The target is an ASCH domain-containing protein from an unclassified Arthrobacter.

Target sequence: MTYYTGSQAAAGQGGVLISIRTRFVRAILDGSKTFELRRKVPRHAAGLDIIVYSSGGDKAIVARAKVSEVATGTPEAIWNQFEIHLGVTRKEFDDYFLGAEVAHALKLENVTASQRPVPLTELRTDHGLEPPQSWRYLQADSYARLLATVNEDHSSH

Starting minibinder: EEITEEEYLEQQRLRKEVRKEARELFKKPKLDSSDKEKLRKIVRKLMKRGFTEMQIMNELQGKDNLPEYGVDAILDFIEEEEKQ

Structure prediction before any mutation:
Amino acid sequence: MTYYTGSQAAAGQGGVLISIRTRFVRAILDGSKTFELRRKVPRHAAGLDIIVYSSGGDKAIVARAKVSEVATGTPEAIWNQFEIHLGVTRKEFDDYFLGAEVAHALKLENVTASQRPVPLTELRTDHGLEPPQSWRYLQADSYARLLATVNEDHSSH
Amino acid sequence: EEITEEEYLEQQRLRKEVRKEARELFKKPKLDSSDKEKLRKIVRKLMKRGFTEMQIMNELQGKDNLPEYGVDAILDFIEEEEKQ
């Protein structure tokens, strides 16, 4: 009997589920916010596919994107370089990074609104997932299933 | 890549063991130094078997989200191990 593992090559097909407040998701979708801010990110985040859970108002998965670049620096350096693309006020930025020595800015590209949002109840019951506080990895099967659901259109036809 | 049946079963045993250990560690509100050393060993075992950061995180979180301190610790230990 010969066994094969799901090697690192196959494991690279997963993605990230990221929670973003509805106000900022709207700015991402209209293109006014092109960088997402985090204190901690996946160590090799550039190139990752993300599925966006809109927290607060929408309470649903509503979009997907690719992280094309990651900028890392002090909070002040990140603000000075990217402020007009962050979609936050200086006070919001300072409050978020209070006490932090490092900030990450994730450039989002290929932003696509979901054809059919995935409500929180469906995420829990059909996918067995709870929205993360910040972000979490998804295994390849979970990612593929969510992506297929997000890309479903037209079931109302 | 091809592995023997014995290697496959050993890997499955290891995965079950580390999942159980991690769940016990993350029931606490924080990790003391002994807990941190246990988690470091888990991360090291998985990295030595070629698990990527994504695979390690997925292995240890399962269906439940990790607490934020857990995510931070795992990422730190991965970085630490890569420097060796």

All structures and binding changes here were predicted by a model, not measured.

The first design paired p.Asn58Asp with p.Ala73Tyr. Binder Asn58 lay against target Tyr137 and Gln139, while Ala73 had no regular partner. The binder bearing both was predicted to stick far worse than the starting incumbent. The model could not place it reliably, perhaps because a charge beside the tyrosine ring was costly.

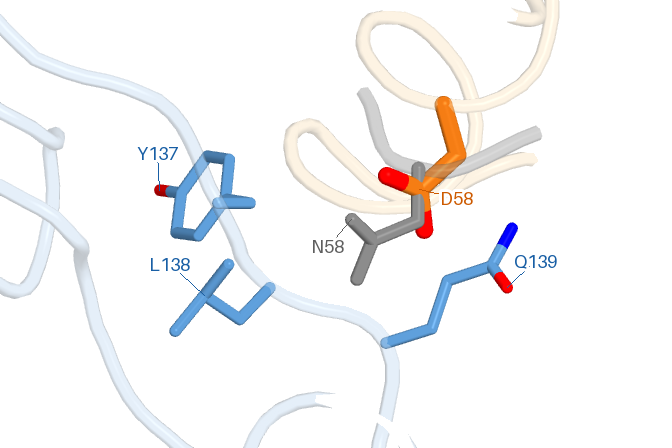
Here p.Asn58Asp is shown near target Tyr137, Leu138 and Gln139, with the old side chain gray, the new one orange and target residues blue. Only one of the repeated predictions is pictured each time, with dashes for its possible hydrogen bonds; some don't hold up in repeat predictions, and the text doesn't count them.

Next came p.Phe51Tyr and p.Asn65Asp. Binder Phe51 made no lasting contact, but Asn65 hydrogen-bonded to target Arg136 and the backbone of Glu130 and Pro131. The prediction was a large setback, with no convincing complex. Aspartate lacks asparagine's amide hydrogens, so it may have left those backbone groups unsatisfied.

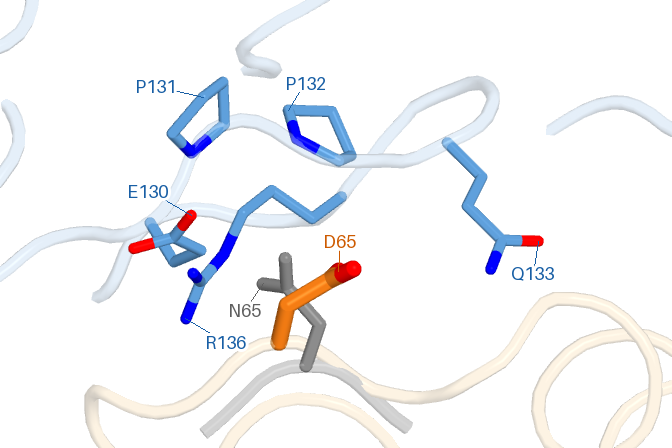
The p.Asn65Asp site is shown with target Glu130 to Gln133 and Arg136.

The third design carried p.Ile3Leu and p.Glu82Tyr. Binder Ile3 paired backbones with target Tyr3 and touched Thr5, and Glu82 formed a salt bridge with target Arg43. Computed binding was tighter, making this the incumbent. Leu3 kept the backbone bond and nestled against target Tyr3, Tyr4 and Thr5, while Tyr82 rested on Arg43. Binder Glu1 also gained hydrogen bonds to target Thr5, so a snugger fit between the two N-termini may have helped.

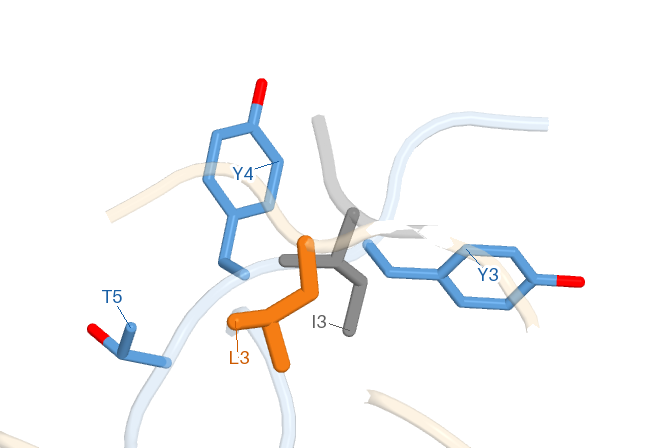
Target Tyr3, Tyr4 and Thr5 flank p.Ile3Leu, with the old binder overlaid on the new pose.

Then came p.Gln61His, p.Lys63Arg and p.Glu79Gly. Binder Gln61 hydrogen-bonded to target Tyr137's backbone, Lys63 to Arg136 and Ser142, and Glu79 paired with Arg43. This sequence bound more loosely in the model. His61 lost the hydrogen bond, Arg63 switched to target Arg124's backbone, and Gly79 gave up the salt bridge. Any of these could have mattered.

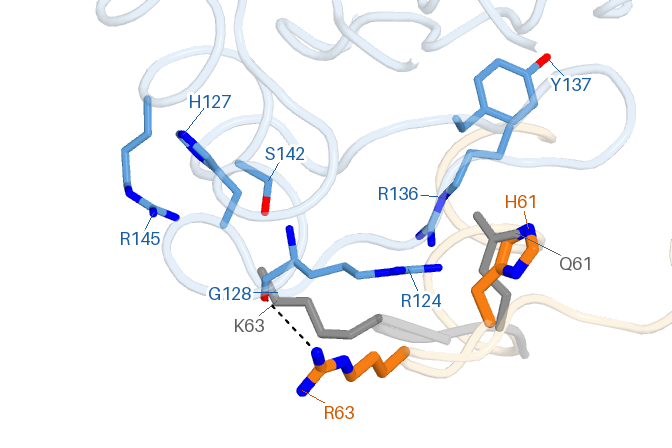
Both p.Gln61His and p.Lys63Arg appear among target residues including Arg124, Arg136, Tyr137 and Ser142.

The fifth design combined p.Gly50His, p.Glu53Tyr and p.Asn65Glu. Binder Gly50 grazed target Thr5, Glu53 hydrogen-bonded to Tyr137 and Arg43's backbone, and Asn65 held the Glu130 loop. Introducing them gave much looser predicted binding, and no dependable pose. Disturbing two hydrogen-bonding sites at once was plausibly too much.

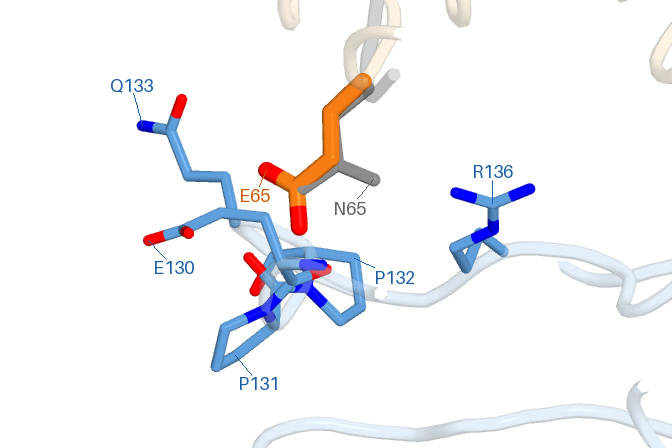
Here p.Asn65Glu is overlaid on the earlier pose, near target Glu130 to Gln133 and Arg136.

Next were p.Leu9Glu and p.Met54Pro. Binder Leu9 had no consistent contact, while Met54 touched target Gly14 and Tyr137. This binder was predicted to stick better, and it became the incumbent. Glu9 stayed out of the interface, and Pro54 touched only Tyr137. Proline can suit the start of a helix, but the contacts did not explain the gain.

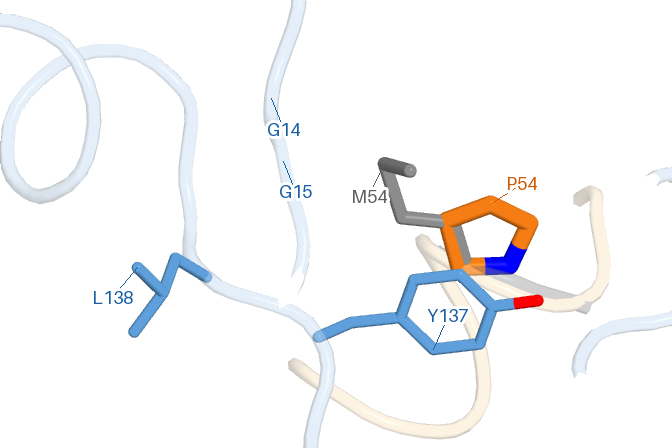
The p.Met54Pro site is shown with target Gly14, Gly15, Tyr137 and Leu138.

The seventh design brought p.Arg15Trp, p.Pro54Phe and p.Asn65Asp. Binder Arg15 leaned on target Ser7, Pro54 on Tyr137, and Asn65 still bonded to the Glu130 loop. The computed result was a severe setback, with no trustworthy placement. Every acid tried at binder position 65 had now accompanied such a collapse, possibly through repulsion from target Glu130, though none was tested alone.

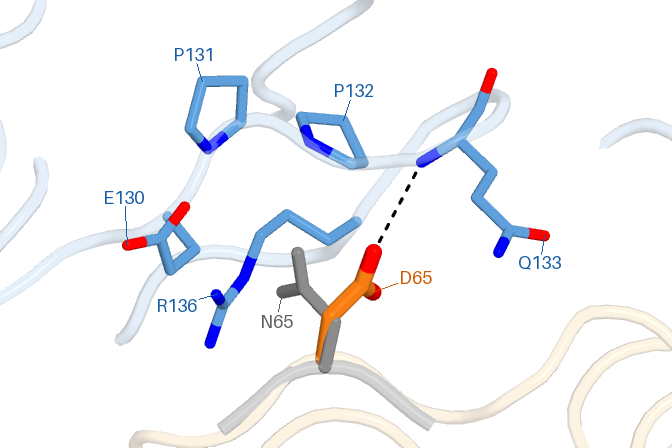
Target Glu130 to Gln133 and Arg136 surround p.Asn65Asp.

Then p.Pro54Trp and p.Asn58Trp replaced two binder residues lying on target Tyr137. Computed binding was far weaker. Trp54 spread across target Gln13 to Val16, Leu48 and Tyr137, while Trp58 met Gln13, Leu138 and Gln139. More contact did not mean a better fit, and the two large rings may have crowded the site.

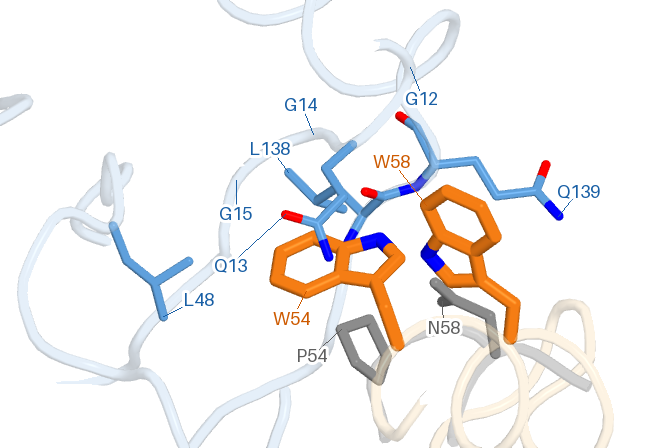
Both p.Pro54Trp and p.Asn58Trp are shown near target Gly12 to Gly15, Leu48, Leu138 and Gln139.

The ninth design held p.Glu68Arg and p.Glu79Asp. Binder Glu68 bonded through its backbone to target Gln133, and Glu79 paired with Arg43. The sequence bound about as tightly in the model, so the incumbent stayed. Arg68 only brushed target Gln133 and Ser134, but Asp79 kept the salt bridge, suggesting that either acid could serve.

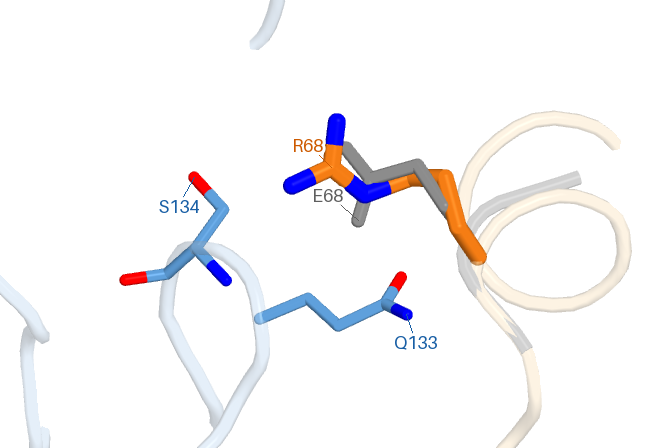
Here p.Glu68Arg is shown beside target Gln133 and Ser134.

Next, p.Glu5His and p.Glu68Asn changed the binder residues touching target Tyr3 and Gln133, respectively. Introducing them loosened predicted binding. Asn68 hydrogen-bonded to Gln133, but His5 lost its contact and binder Glu1 released target Thr5. Fraying at the N-terminus seemed the likelier cause.

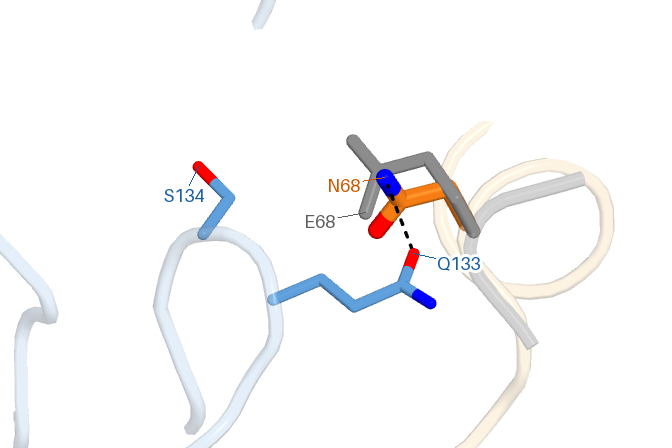
The p.Glu68Asn site is shown with target Gln133 and Ser134.

The eleventh design joined p.Phe51Tyr to p.Gln61Phe. Binder Phe51 now rested on target Gly6, while Gln61 touched Arg136 and bonded to Tyr137's backbone. This binder was predicted to stick far worse than the incumbent. Neither new ring held a contact. Like histidine earlier, phenylalanine did not reproduce Gln61's hydrogen bond, hinting that the bond mattered.

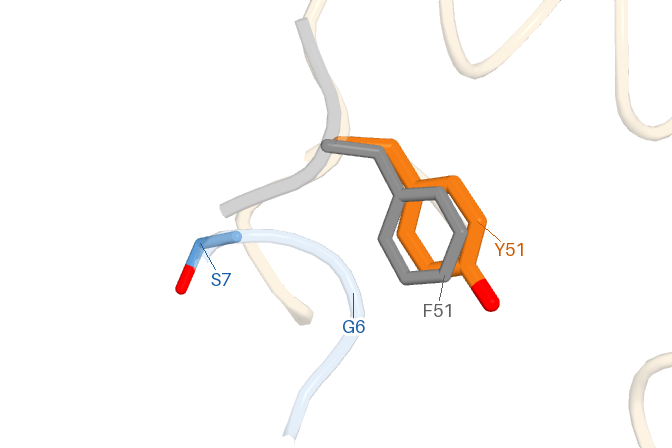
Here p.Phe51Tyr is shown near target Gly6 and Ser7.

Then came p.Leu3Glu, p.Gln55Glu and p.Tyr82Glu. Binder Leu3 gripped target Tyr3 to Thr5, Gln55 skimmed Gly6 and Ser7, and Tyr82 lay on Arg43. The prediction was a setback. The binder shifted, and although Glu82 regained its salt bridge, Glu3 and Glu55 found no stable partners. A charge probably made a poor replacement for leucine against the tyrosines.

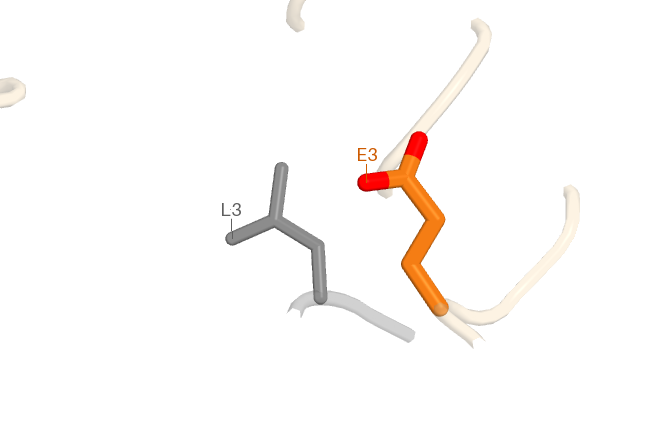
The old binder is overlaid on the new pose at p.Leu3Glu, with no target residue close enough to draw.

The thirteenth design carried p.Glu59Gln and p.Glu79Lys. Binder Glu59 scarcely reached target Ser7, while Glu79 paired with Arg43. Computed binding was far weaker, and the model settled on no clear arrangement. Lysine would face Arg43 with a like charge, a reasonable suspect given that aspartate had been tolerated.

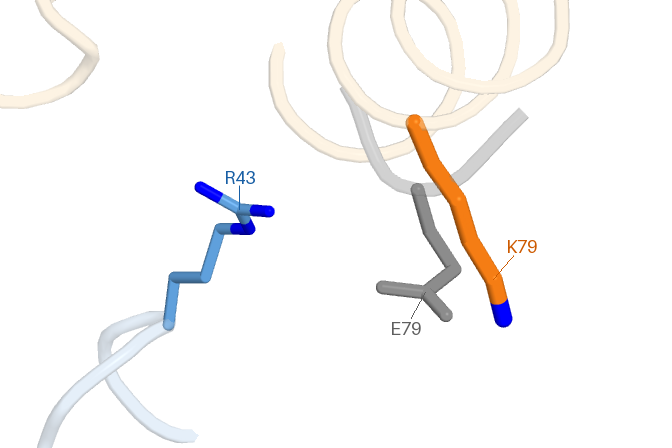
The p.Glu79Lys site is shown with target Arg43.

Next were p.Asp72Tyr and p.Leu75Asp. Both original binder residues touched target Lys40, and Leu75 also covered Trp135. The sequence bound much more loosely in the model. Tyr72 stayed on Lys40, and Asp75 formed salt bridges with Lys40 and Arg43 but left Trp135. Binder Glu53 also lost its bond to Arg43's backbone. The new charge pairs apparently could not make up for these losses.

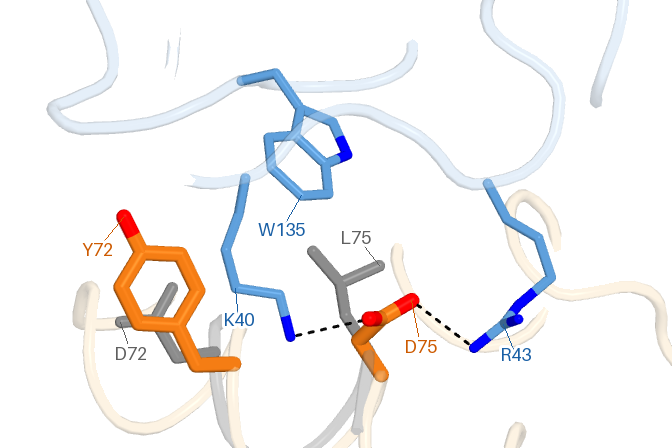
Target Lys40, Arg43 and Trp135 are drawn around p.Asp72Tyr and p.Leu75Asp.

The fifteenth design combined p.Glu1Tyr, p.Glu5Tyr and p.Tyr82Trp. Binder Glu1 hydrogen-bonded to target Thr5, Glu5 touched Tyr3, and Tyr82 lay on Arg43. Introducing them gave far looser predicted binding. Trp82 still met Arg43, but the new tyrosines made almost no contact, and binder Leu3 slipped off target Tyr3 and Tyr4. The damage again seemed to lie at the N-terminus.

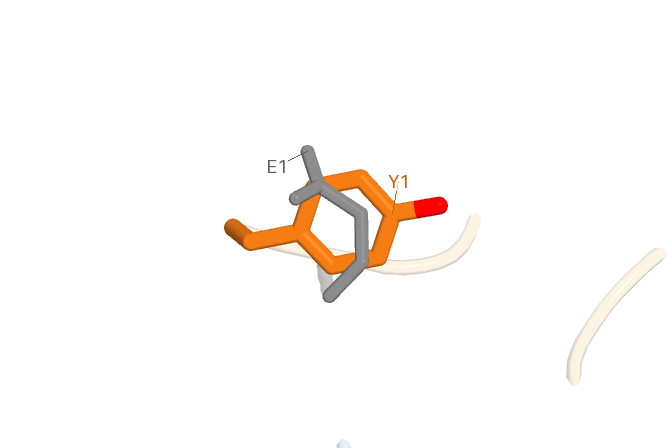
The old binder is overlaid on the new pose at p.Glu1Tyr, with no target residue near enough to show.

Then came p.Glu2Tyr, p.Phe51Tyr and p.Asn58Tyr. Binder Glu2 touched target Thr2, Phe51 touched Gly6, and Asn58 met Tyr137 and Gln139. This binder was predicted to stick worse than the incumbent. Tyr58 added a hydrogen bond to target Leu138's backbone, but the other two tyrosines found no footing. The pose moved and the N-terminal backbone pairing broke, which may have outweighed that bond.

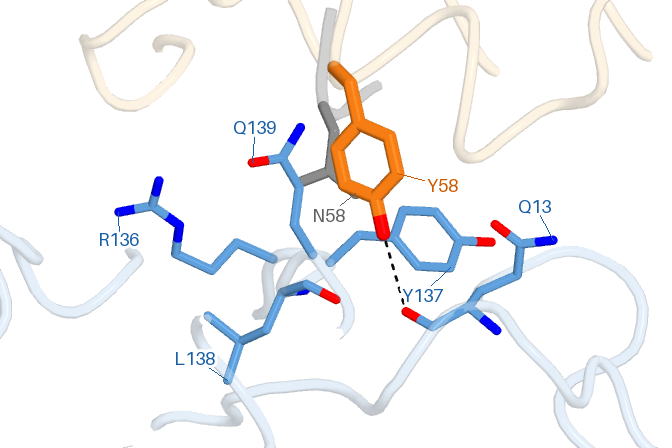
Here p.Asn58Tyr is shown with target Gln13 and Arg136 to Gln139.

The seventeenth design carried p.Asn58Leu, p.Asn65Ser and p.Tyr82Glu. Binder Asn58 touched target Tyr137 and Gln139, Asn65 bonded to the Glu130 loop and Arg136, and Tyr82 lay on Arg43. The prediction was an improvement, and a new incumbent. Leu58 fitted among target Ala11, Gln13, Tyr137, Leu138 and Gln139, perhaps supplying hydrophobic surface without aromatic bulk. Ser65 rested on Pro132 and Arg136, so asparagine's hydrogen bonds were evidently dispensable here. Glu82 restored its salt bridge, and the N-terminal pairing slid one residue along the target. No single substitution could claim the gain.

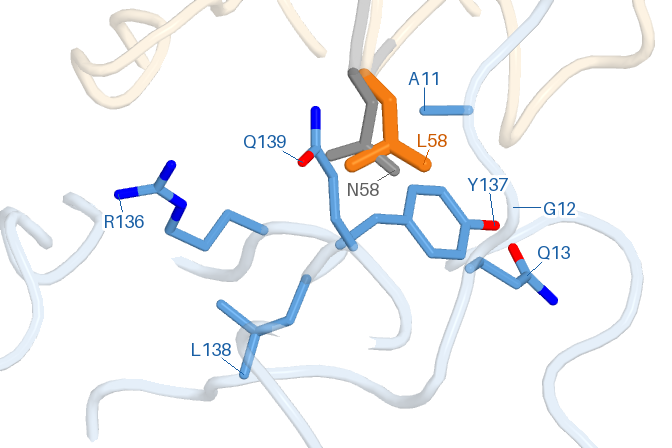
Target Ala11 to Gln13 and Arg136 to Gln139 surround p.Asn58Leu.

That design was the best overall, with a confidently modelled interface and far better predicted binding than the start. It retained p.Ile3Leu, p.Leu9Glu, p.Met54Pro, p.Asn58Leu and p.Asn65Ser, while position 82 had returned to glutamate.

Final sequence: EELTEEEYEEQQRLRKEVRKEARELFKKPKLDSSDKEKLRKIVRKLMKRGFTEPQIMLELQGKDSLPEYGVDAILDFIEEEEKQ

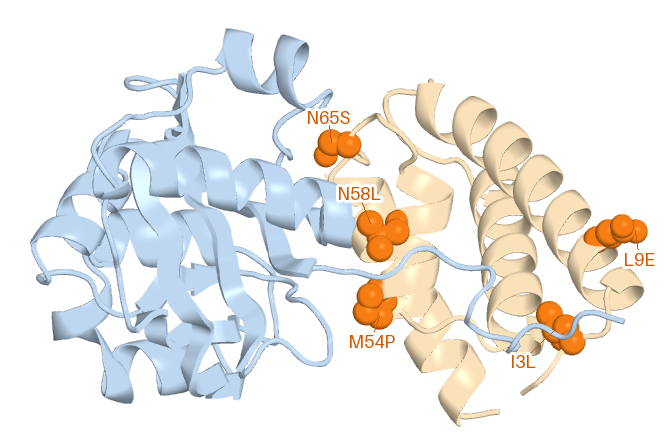
The final complex shows the target in pale blue and the binder in pale orange, with side chains changed from the start as orange spheres.

The predictions favored a binder whose N-terminus paired backbones with the target's, with leucine at binder position 3 against target Tyr4 to Gly6. Around target Tyr137, they favored compact nonpolar residues at binder positions 54 and 58, alongside Met57 and the hydrogen-bonding Glu53 and Gln61. Binder Val71 and Leu75 covered target Trp135, and a small neutral residue at binder position 65 suited Pro132 and Arg136. Target Lys40 and Arg43 took acidic partners, finally binder Asp76 and Glu82, although tyrosine at 82 was also accommodated.

The predictions disfavored designs with acids at binder positions 3, 58, 65 or 75, lysine at 79, or aromatic rings at 54, 58, 61 or the N-terminus. Because substitutions always came in groups, these preferences remain inferences about each position.